The target is the bacterial protein annotated as "RNA signal recognition particle 4.5S RNA": MAYVDGFLLPVPTKNLAAYRKVSRQAGKIWMEYGALAYTECVADDLDDERRAMFARSVKLKPDETLVFSWILYKSRAERNRINKKVTADPRLKAPEAMPFDMKRMVWGGFKTLVQL

The starting antibody Fv, with heavy (H:) and light (L:) chains each numbered sequentially, is: VH: QVQLVQSGAEVKKPGASVKVSCKASGYTDTDYYYNWMRQAPGQGLEWMGWIRAVDGDTKYADKFQGRVTFTLDTSISTAYMELSRLRSDDTAVYYCARDDSGKLYFDYWGQGTLVTVSS VL: DVVMTQSPLSLPVTLGQPASISCRSSQSVPNFHGWTYLHWYLQKPGQSPQLLIYKVSNRFSGVPDRFSGSGSGTDFTLKISRVEAEDVGVYYCMQSGPLTPTFGQGTKLEIK

The two are predicted to dock like this:
């Protein structure tokens, strides 16, 4: 069964360009090791109530952009194998600072229930 | 220069509460977290939780949920850890430490506060 | 919960010789964008812990270059190329992903 890692995170809007660069580099490496998809999206079409519900989960600040991301894998076993390889890859050295507050990110792994 | 200065040693009886302070200086914004750890005599480090300096949001380790409370006094740049219903196995040195901007490591530590719980 | 296991727990070392401390996690330390949140602290006798290495291999300000960190996945190592008398103390690894941080049990380094 296909498997997903999902993420919801607050990125300071001033850091969004830096975040995009880091995300692009990391995403290419995930895809090289066999991820089926790597996608990061910024909030766009949300009414005030729905935006507020998402924003509360990550304690979103007025100067931050809400990002929703996922990585799709062939299976949980492949996700574990790929993550091990990615974390060992010397091209992904830890930067001096994260472009956002990691303590406010929510994330987790999900089994596919339906895929068309 | 960032410094974290903690309150002095305390001796308490079982069932009492203790409140340890941690005053931050040399850092002018509030984009950081106070983390609390403890270390029982001859033992390793144990994480107790954090409080965010800007808004007082907290996370408590499951082991301490219901017994520990973190608070702030932002006017004097001070965080507090209060541990209630003390037992003899709460005897430890209690440390505060800074996580700058949620970087997920502790760059500066307070000097520690010995809390002794004895009858 | 991620359990961090250090070895050895006691490390007697001859002055001037290299030392190596292992830290193993019970599961792969998850990260975002490939960043691994594994850190090393030194607690000298009678002192509070101090940061040595953050995010696997980055030396904190003022830490001598004889200290180095490496590793990935579940296996991490702190190395001291030449042990000096001031290096005596207890070394702790810590994982700190966005969840609950956990410490290793500590490695006591002493001069034999």
């Amino acid at each position: 069964m296909a498997y997903v890692d999902g993420f919801l995170l607050p990125v300071p809007t001033k850091n969004l360009a830096a975040y995009r660069k880091v995300s692009r580099q990391a995403g290419k490496i995930w895809m090289e090791y066999g991820a089926l998809a790597y996608t990061e999206c910024v909030a766009d079409d949300l009414d005030d109530e729905r935006r507020a519900m998402f924003a509360r989960s990550v304690k979103l600040k007025p100067d931050e952009t809400l990002v929703f991301s996922w990585i799709l894998y062939k299976s949980r076993a492949e996700r574990n194998r790929i993550n091990k390889k990615v974390t060992a890859d010397p091209r992904l050295k830890a930067p001096e600072a994260m472009p956002f507050d990691m303590k406010r990110m929510v994330w987790g792994g999900f089994k596919t229930l339906v895929q068309l | 220069q960032v410094q974290l200065v903690q309150s002095g040693a305390e001796v308490k009886k079982p069932g009492a509460s203790v409140k340890v302070s941690c005053k931050a200086s040399g850092y002018t914004d509030t984009d950081y977290y106070y983390n609390w750890m403890r270390q029982a005599p001859g033992q390793g480090l144990e994480w107790m939780g954090w409080i965010r300096a800007v808004d007082g949001d907290t996370k408590y380790a499951d082991k301490f949920q219901g017994r520990v409370t973190f608070t702030l006094d932002t006017s004097i740049s001070t965080a507090y850890m209060e541990l209630s219903r003390l037992r003899s196995d709460d005897t430890a040195v209690y440390y505060c430490a800074r996580d700058d901007s949620g970087k997920l490591y502790f760059d500066y530590w307070g000097q520690g506060t010995l809390v002794t719980v004895s009858s | 919960d991620v359990v961090m296991t250090q070895s050895p727990l006691s490390l007697p070392v001859t002055l001037g010789q290299p030392a190596s401390i292992s830290c193993r996690s019970s599961q792969s330390v998850p990260n975002f964008h490939g960043w691994t949140y594994l850190h090393w602290y030194l607690q000298k006798p009678g002192q509070s812990p101090q940061l040595l290495i953050y995010k696997v291999s980055n030396r904190f300000s003022g830490v001598p270059d004889r200290f180095s960190g490496s590793g990935s996945g579940t296996d991490f190592t702190l190395k001291i190329s030449r042990v000096e008398a001031e290096d005596v103390g207890v070394y702790y690894c810590m994982q700190s992903g966005p969840l609950t941080p956990t410490f290793g049990q500590g490695t006591k380094l002493e001069i034999k």

All structures and binding outcomes described here are computed predictions, not measurements.

The first variant combines L:P30I and L:W35N in CDR-L1. The starting design has no reliable placement on the target, so neither old residue can be assigned contacts. The pair scores below the start. Its placement is also uncertain, which leaves no structural explanation, and both mutations are dropped.

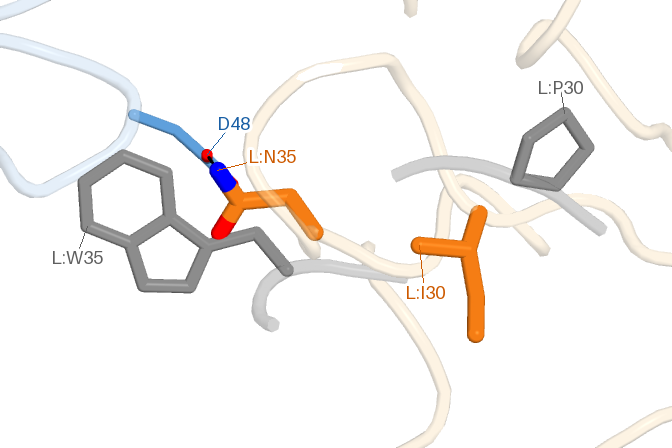
L:W35N and L:P30I near target D48, with the old binder overlaid on the new pose, old side chains in gray, new ones in orange and the target in blue. Only one of the repeated predictions is pictured each time, with dashes for its possible hydrogen bonds; the text follows the consensus of the predictions, so the two can differ.

H:D99N removes a negative charge from CDR-H3, again at a residue with unknown partners. It is predicted to be harmless, but no improvement. The model still cannot place the antibody with confidence, and the start remains the best design so far.

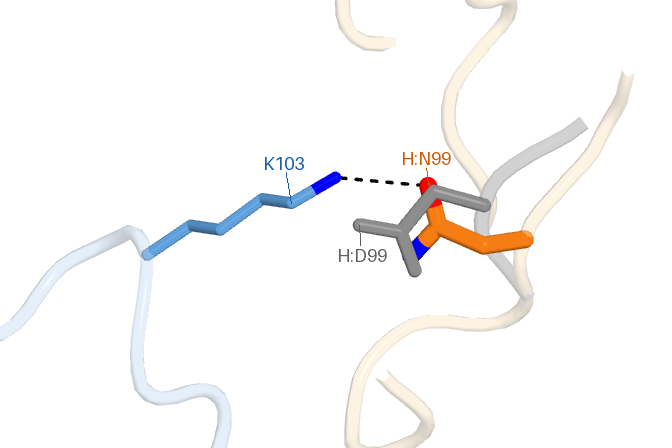
H:D99N beside target K103.

Next come H:D57Y in CDR-H2 and L:G34I and L:T36Y in CDR-L1, which enlarge three residues whose contacts are undefined. The result is a predicted loss. Without a dependable complex, we cannot tell whether the extra bulk or something else is responsible.

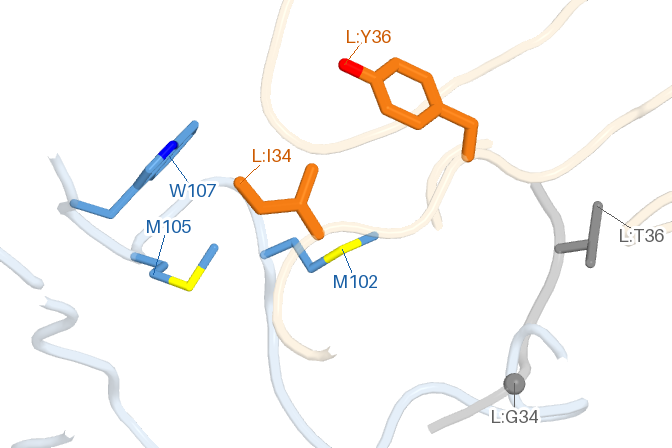
L:G34I and L:T36Y near target M102, M105 and W107, with the old binder overlaid on the new pose.

Another variant spreads H:W50F, H:S101H and L:G34Q across CDR-H2, CDR-H3 and CDR-L1, still with no established contacts to compare. The combination is computed to be unfavorable. The binding mode stays unresolved, and we keep the starting sequence.

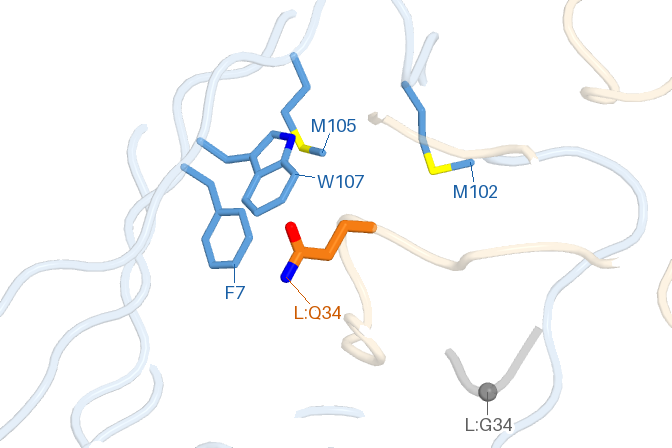
L:G34Q near target F7, M102, M105 and W107, with the old binder superposed on the new pose.

L:W35F swaps a CDR-L1 tryptophan of uncertain surroundings for a smaller aromatic residue. This scores far above the start and becomes the best design so far. There is now a credible complex, in which L:F35 lies against the target's helical V22 and loop residues L92, K93, A94, P95 and M98. This largely nonpolar patch probably suits a medium-sized hydrophobic group. Tryptophan may be too large and the earlier asparagine too polar, although asparagine was never tried alone.

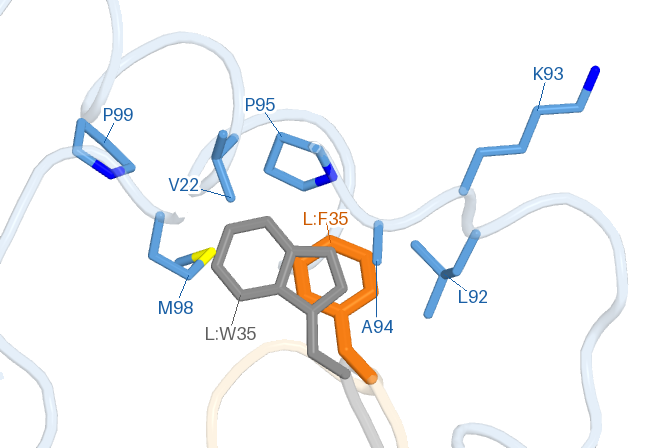
L:W35F among target V22, L92, K93, A94, P95, M98 and P99.

On that background, L:P30F replaces a proline that makes no consistent contact with the target. It is predicted to be helpful and is kept. The new ring meets target M102, M105 and W107. Elsewhere, H:S101 gains a main-chain hydrogen bond with target M102 and L:F32 reaches target L9, while a few other CDR-L1 contacts lapse. Covering the methionine and tryptophan surface is the likely benefit, though removing proline may also let the loop settle differently.

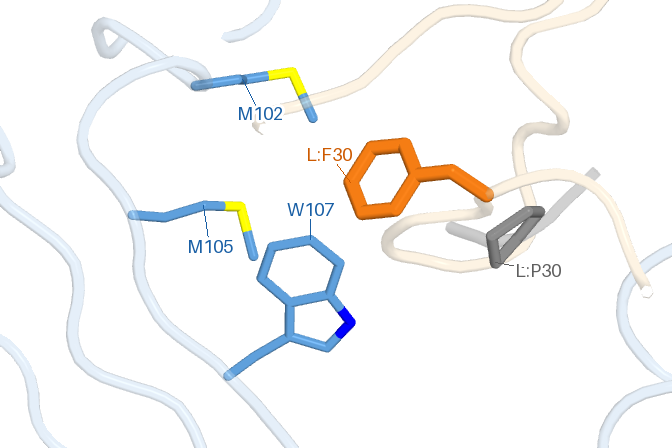
L:P30F with target M102, M105 and W107.

In CDR-L3, L:P101D puts an acid in place of another proline with no regular target partner. The variant scores level with the best design so far and is not adopted. The aspartate only grazes target K103. The L:G97 backbone gains a hydrogen bond to that lysine, but the H:S101 bond to target M102 and the H:K103 salt bridge to target E96 disappear, so the changes may simply cancel.

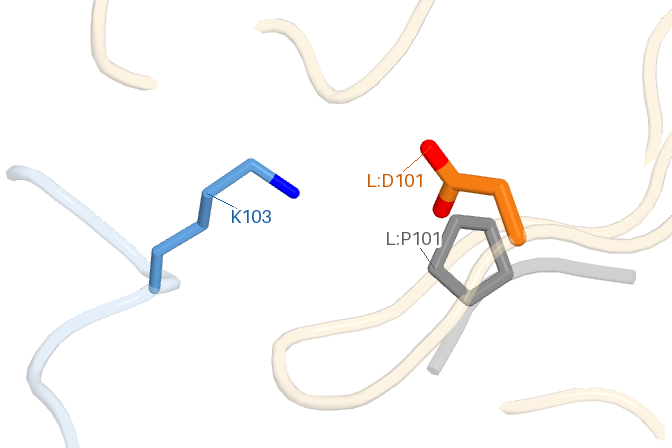
L:P101D near target K103.

L:P98W changes a proline in the same loop that rests against target K103, M105 and W107. The mutation is predicted to be harmful, so proline stays. Despite its size, the tryptophan finds no lasting contact, and L:F30 trades target M102 and M105 for N83 and T87. The compact proline seems to fit a space that cannot take an indole without disturbing the neighboring loop.

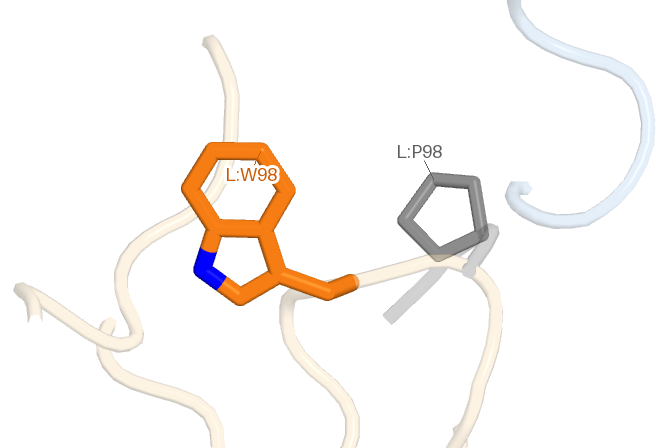
L:P98W, with the old binder overlaid on the new pose and no target residue close enough to draw.

L:H33Y alters a CDR-L1 histidine that hydrogen-bonds to target Y19, Y38 and E40 while nestling against Y19, V22, S23, A26 and M98. The outcome is a large predicted loss. Tyrosine keeps all those interactions and adds target W30, so its own contacts do not explain the drop. However, L:F32 loses target L9 and Y19, and L:P98 loses target K103. Perhaps the longer side chain overfills the pocket and lifts other residues out of place.

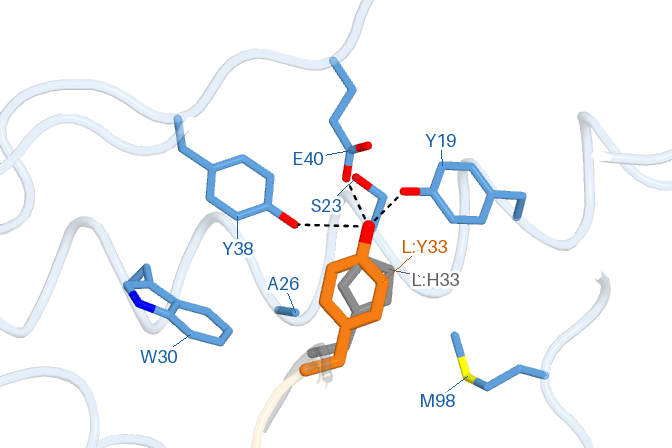
L:H33Y among target Y19, S23, A26, W30, Y38, E40 and M98.

H:Y33V, L:F35H and L:G97D are tried together. H:Y33 hydrogen-bonds to target D101 and leans on D101 and K103, L:F35 covers the target's L92 to P95 stretch, and L:G97 just brushes target K103. This variant scores below the best design so far. The valine retains only target K103, the histidine loses target K93, and the aspartate scarcely reaches target W107. L:P98 and L:L99 also give up packing. Added polarity beside hydrophobic surfaces is a plausible cost, but the three effects cannot be separated.

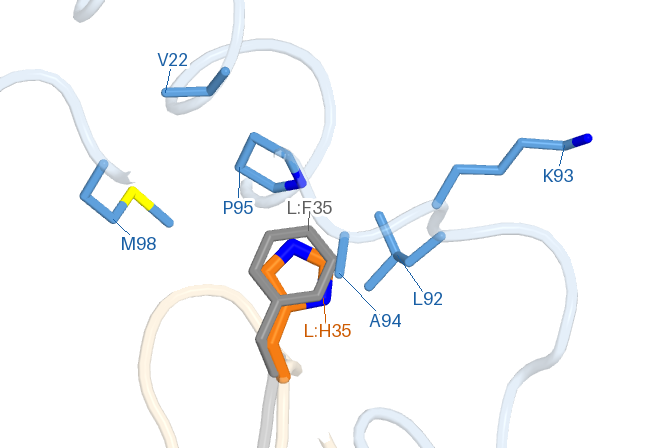
L:F35H with target V22, L92, K93, A94, P95 and M98.

Within CDR-H3, H:D99E lengthens an acid that forms a salt bridge with target K103, and H:G102T adds a side chain where the backbone hydrogen-bonds to that of target M98. Together they are computed to be favorable, and both are carried forward. The original interactions survive, while H:E99 now also lies along target K103 and H:T102 touches target A97. New hydrogen bonds join H:S101 to target D101 and H:Y105 to target E96. The loop appears to fit more closely, whether through the longer acid, the less flexible threonine or both.

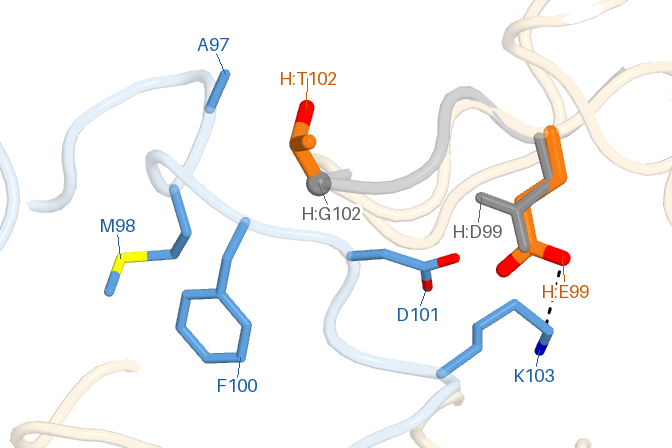
H:G102T and H:D99E with target A97, M98, F100, D101 and K103.

The next variant carries H:D57S, H:Y105R and L:H33F. Beforehand, H:D57 pairs with the charge of target K59, H:Y105 hydrogen-bonds to target E96, and L:H33 bonds to target Y19, Y38 and E40. The set is predicted to be harmful. Arginine does form a salt bridge with target E96, but serine offers target K59 only a hydrogen bond, and phenylalanine keeps the histidine's packing without its polar bonds. Like charges also approach, H:D31 to target D101 and H:R52 to target K61. Any of these costs could outweigh the new bridge.

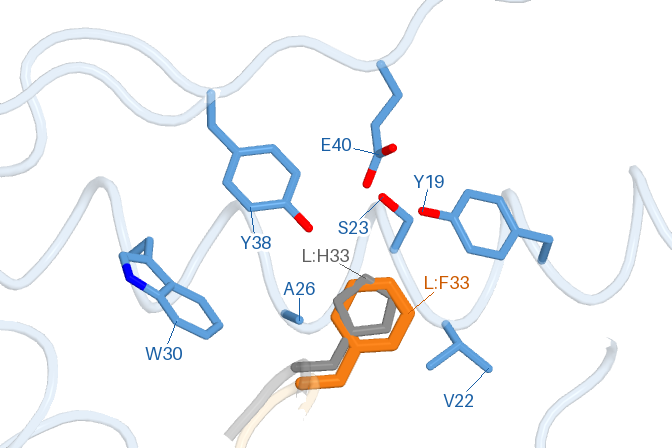
L:H33F among target Y19, V22, S23, A26, W30, Y38 and E40.

H:R52E reverses the charge of a CDR-H2 arginine that touches target R104 and sits near the positive charges of both R104 and K59. It comes with L:F30V, which shrinks the residue covering target M102, M105 and W107. A predicted loss follows. The glutamate bridges to target K61 but lies near the acidic D101, and the valine leaves the hydrophobic patch for target T87. CDR-H3 also loses interactions with target E96. Uncovering the patch would fit the earlier benefit of L:F30, although exchanging one repulsion for another may contribute.

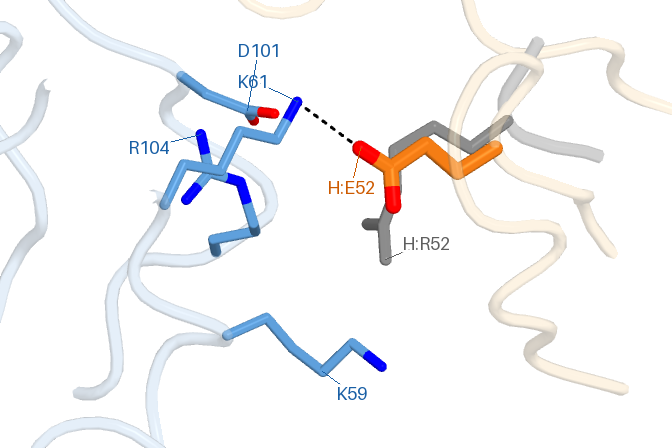
H:R52E with target K59, K61, D101 and R104.

H:Y33D acts alone on the CDR-H1 tyrosine that hydrogen-bonds to target D101 and contacts target K103. The prediction is essentially unchanged, and tyrosine is retained. The aspartate makes a salt bridge with target K103, and H:R52 gains one with target D101, while H:E99 and H:S101 lose some packing. Charge pairing apparently compensates for the missing ring.

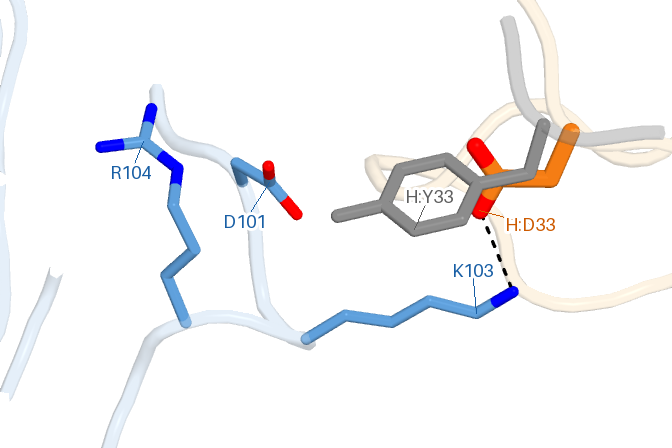
H:Y33D near target D101, K103 and R104.

L:H33M puts a flexible, nonpolar side chain in place of the histidine bonded to target Y19, Y38 and E40. It is computed to be neutral, so the best design so far stands. Methionine loses those hydrogen bonds yet still contacts target Y19, V22, S23, A26 and M98. This suggests that fit matters more here than polar bonding: tyrosine preserved the bonds and scored far below histidine, whereas methionine can presumably bend to the available space.

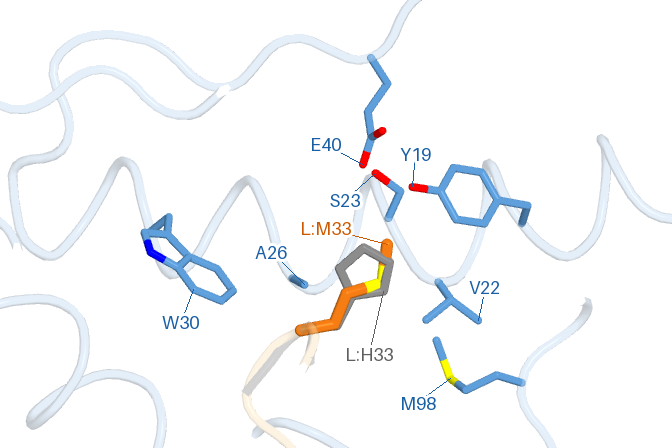
L:H33M among target Y19, V22, S23, A26, W30, E40 and M98.

H:S101A, L:F35I and L:Y54A each trim a side chain. H:S101 contacts target D101 and K103, with a hydrogen bond to D101 and a main-chain bond to M102. L:F35 sits on target L92 to P95, and the framework residue L:Y54 skims target E96. The trio scores above the best design so far and is kept. H:A101 preserves the packing and main-chain bond but not the bond to target D101, L:I35 holds target L92, K93 and A94, and L:A54 has no persistent partner. Contacts are lost elsewhere too, including L:F30 with target M102, so they do not account for the gain. Relief of crowding is possible, but no single mutation can be credited.

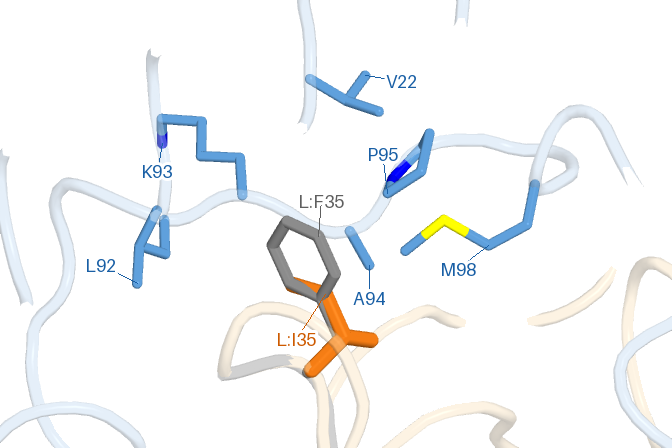
L:F35I with target V22, L92, K93, A94, P95 and M98.

The best design overall scores far above the start and has a confidently modelled interface. It carries H:D99E, H:S101A, H:G102T, L:P30F, L:W35I and L:Y54A: VH: QVQLVQSGAEVKKPGASVKVSCKASGYTDTDYYYNWMRQAPGQGLEWMGWIRAVDGDTKYADKFQGRVTFTLDTSISTAYMELSRLRSDDTAVYYCAREDATKLYFDYWGQGTLVTVSS VL: DVVMTQSPLSLPVTLGQPASISCRSSQSVFNFHGITYLHWYLQKPGQSPQLLIAKVSNRFSGVPDRFSGSGSGTDFTLKISRVEAEDVGVYYCMQSGPLTPTFGQGTKLEIK

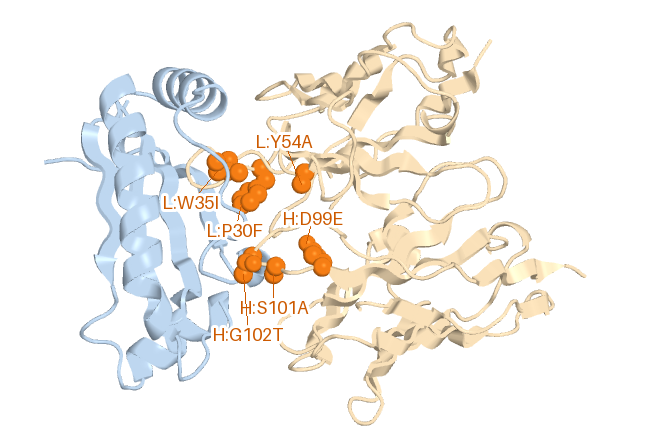
The whole final complex, with the target in pale blue, the binder in pale orange and side chains that differ from the start as orange spheres.

Against this target, the predictions favor a CDR-L1 rich in hydrophobic side chains of suitable size. L:F30 covers target M105 and W107, helped by L:P98 and L:L99 from CDR-L3, while L:F32 lies among target F7, L9, Y19, M98, F100 and M105. Position L:35 suits phenylalanine or, with its accompanying mutations, isoleucine against the target's L92 to A94 loop. The pocket beside target Y19 accepts histidine or methionine at L:33.

From the heavy chain, the predictions favor a close-fitting CDR-H3, with small residues at H:101 and H:102 whose backbones bond to target M102 and M98. Complementary charges surround them: H:E99 with target K103, H:K103 with target E96, and H:D57 with target K59. H:W50 and H:L104 also flank target K103, as does H:33, where tyrosine and aspartate serve about equally.

The clearest things to avoid are oversized rings, namely tyrosine at L:33 and tryptophan at L:35 or L:98. Polar residues at L:35 and branched aliphatic ones at L:30 also look unfavorable, though that evidence comes only from combined mutations.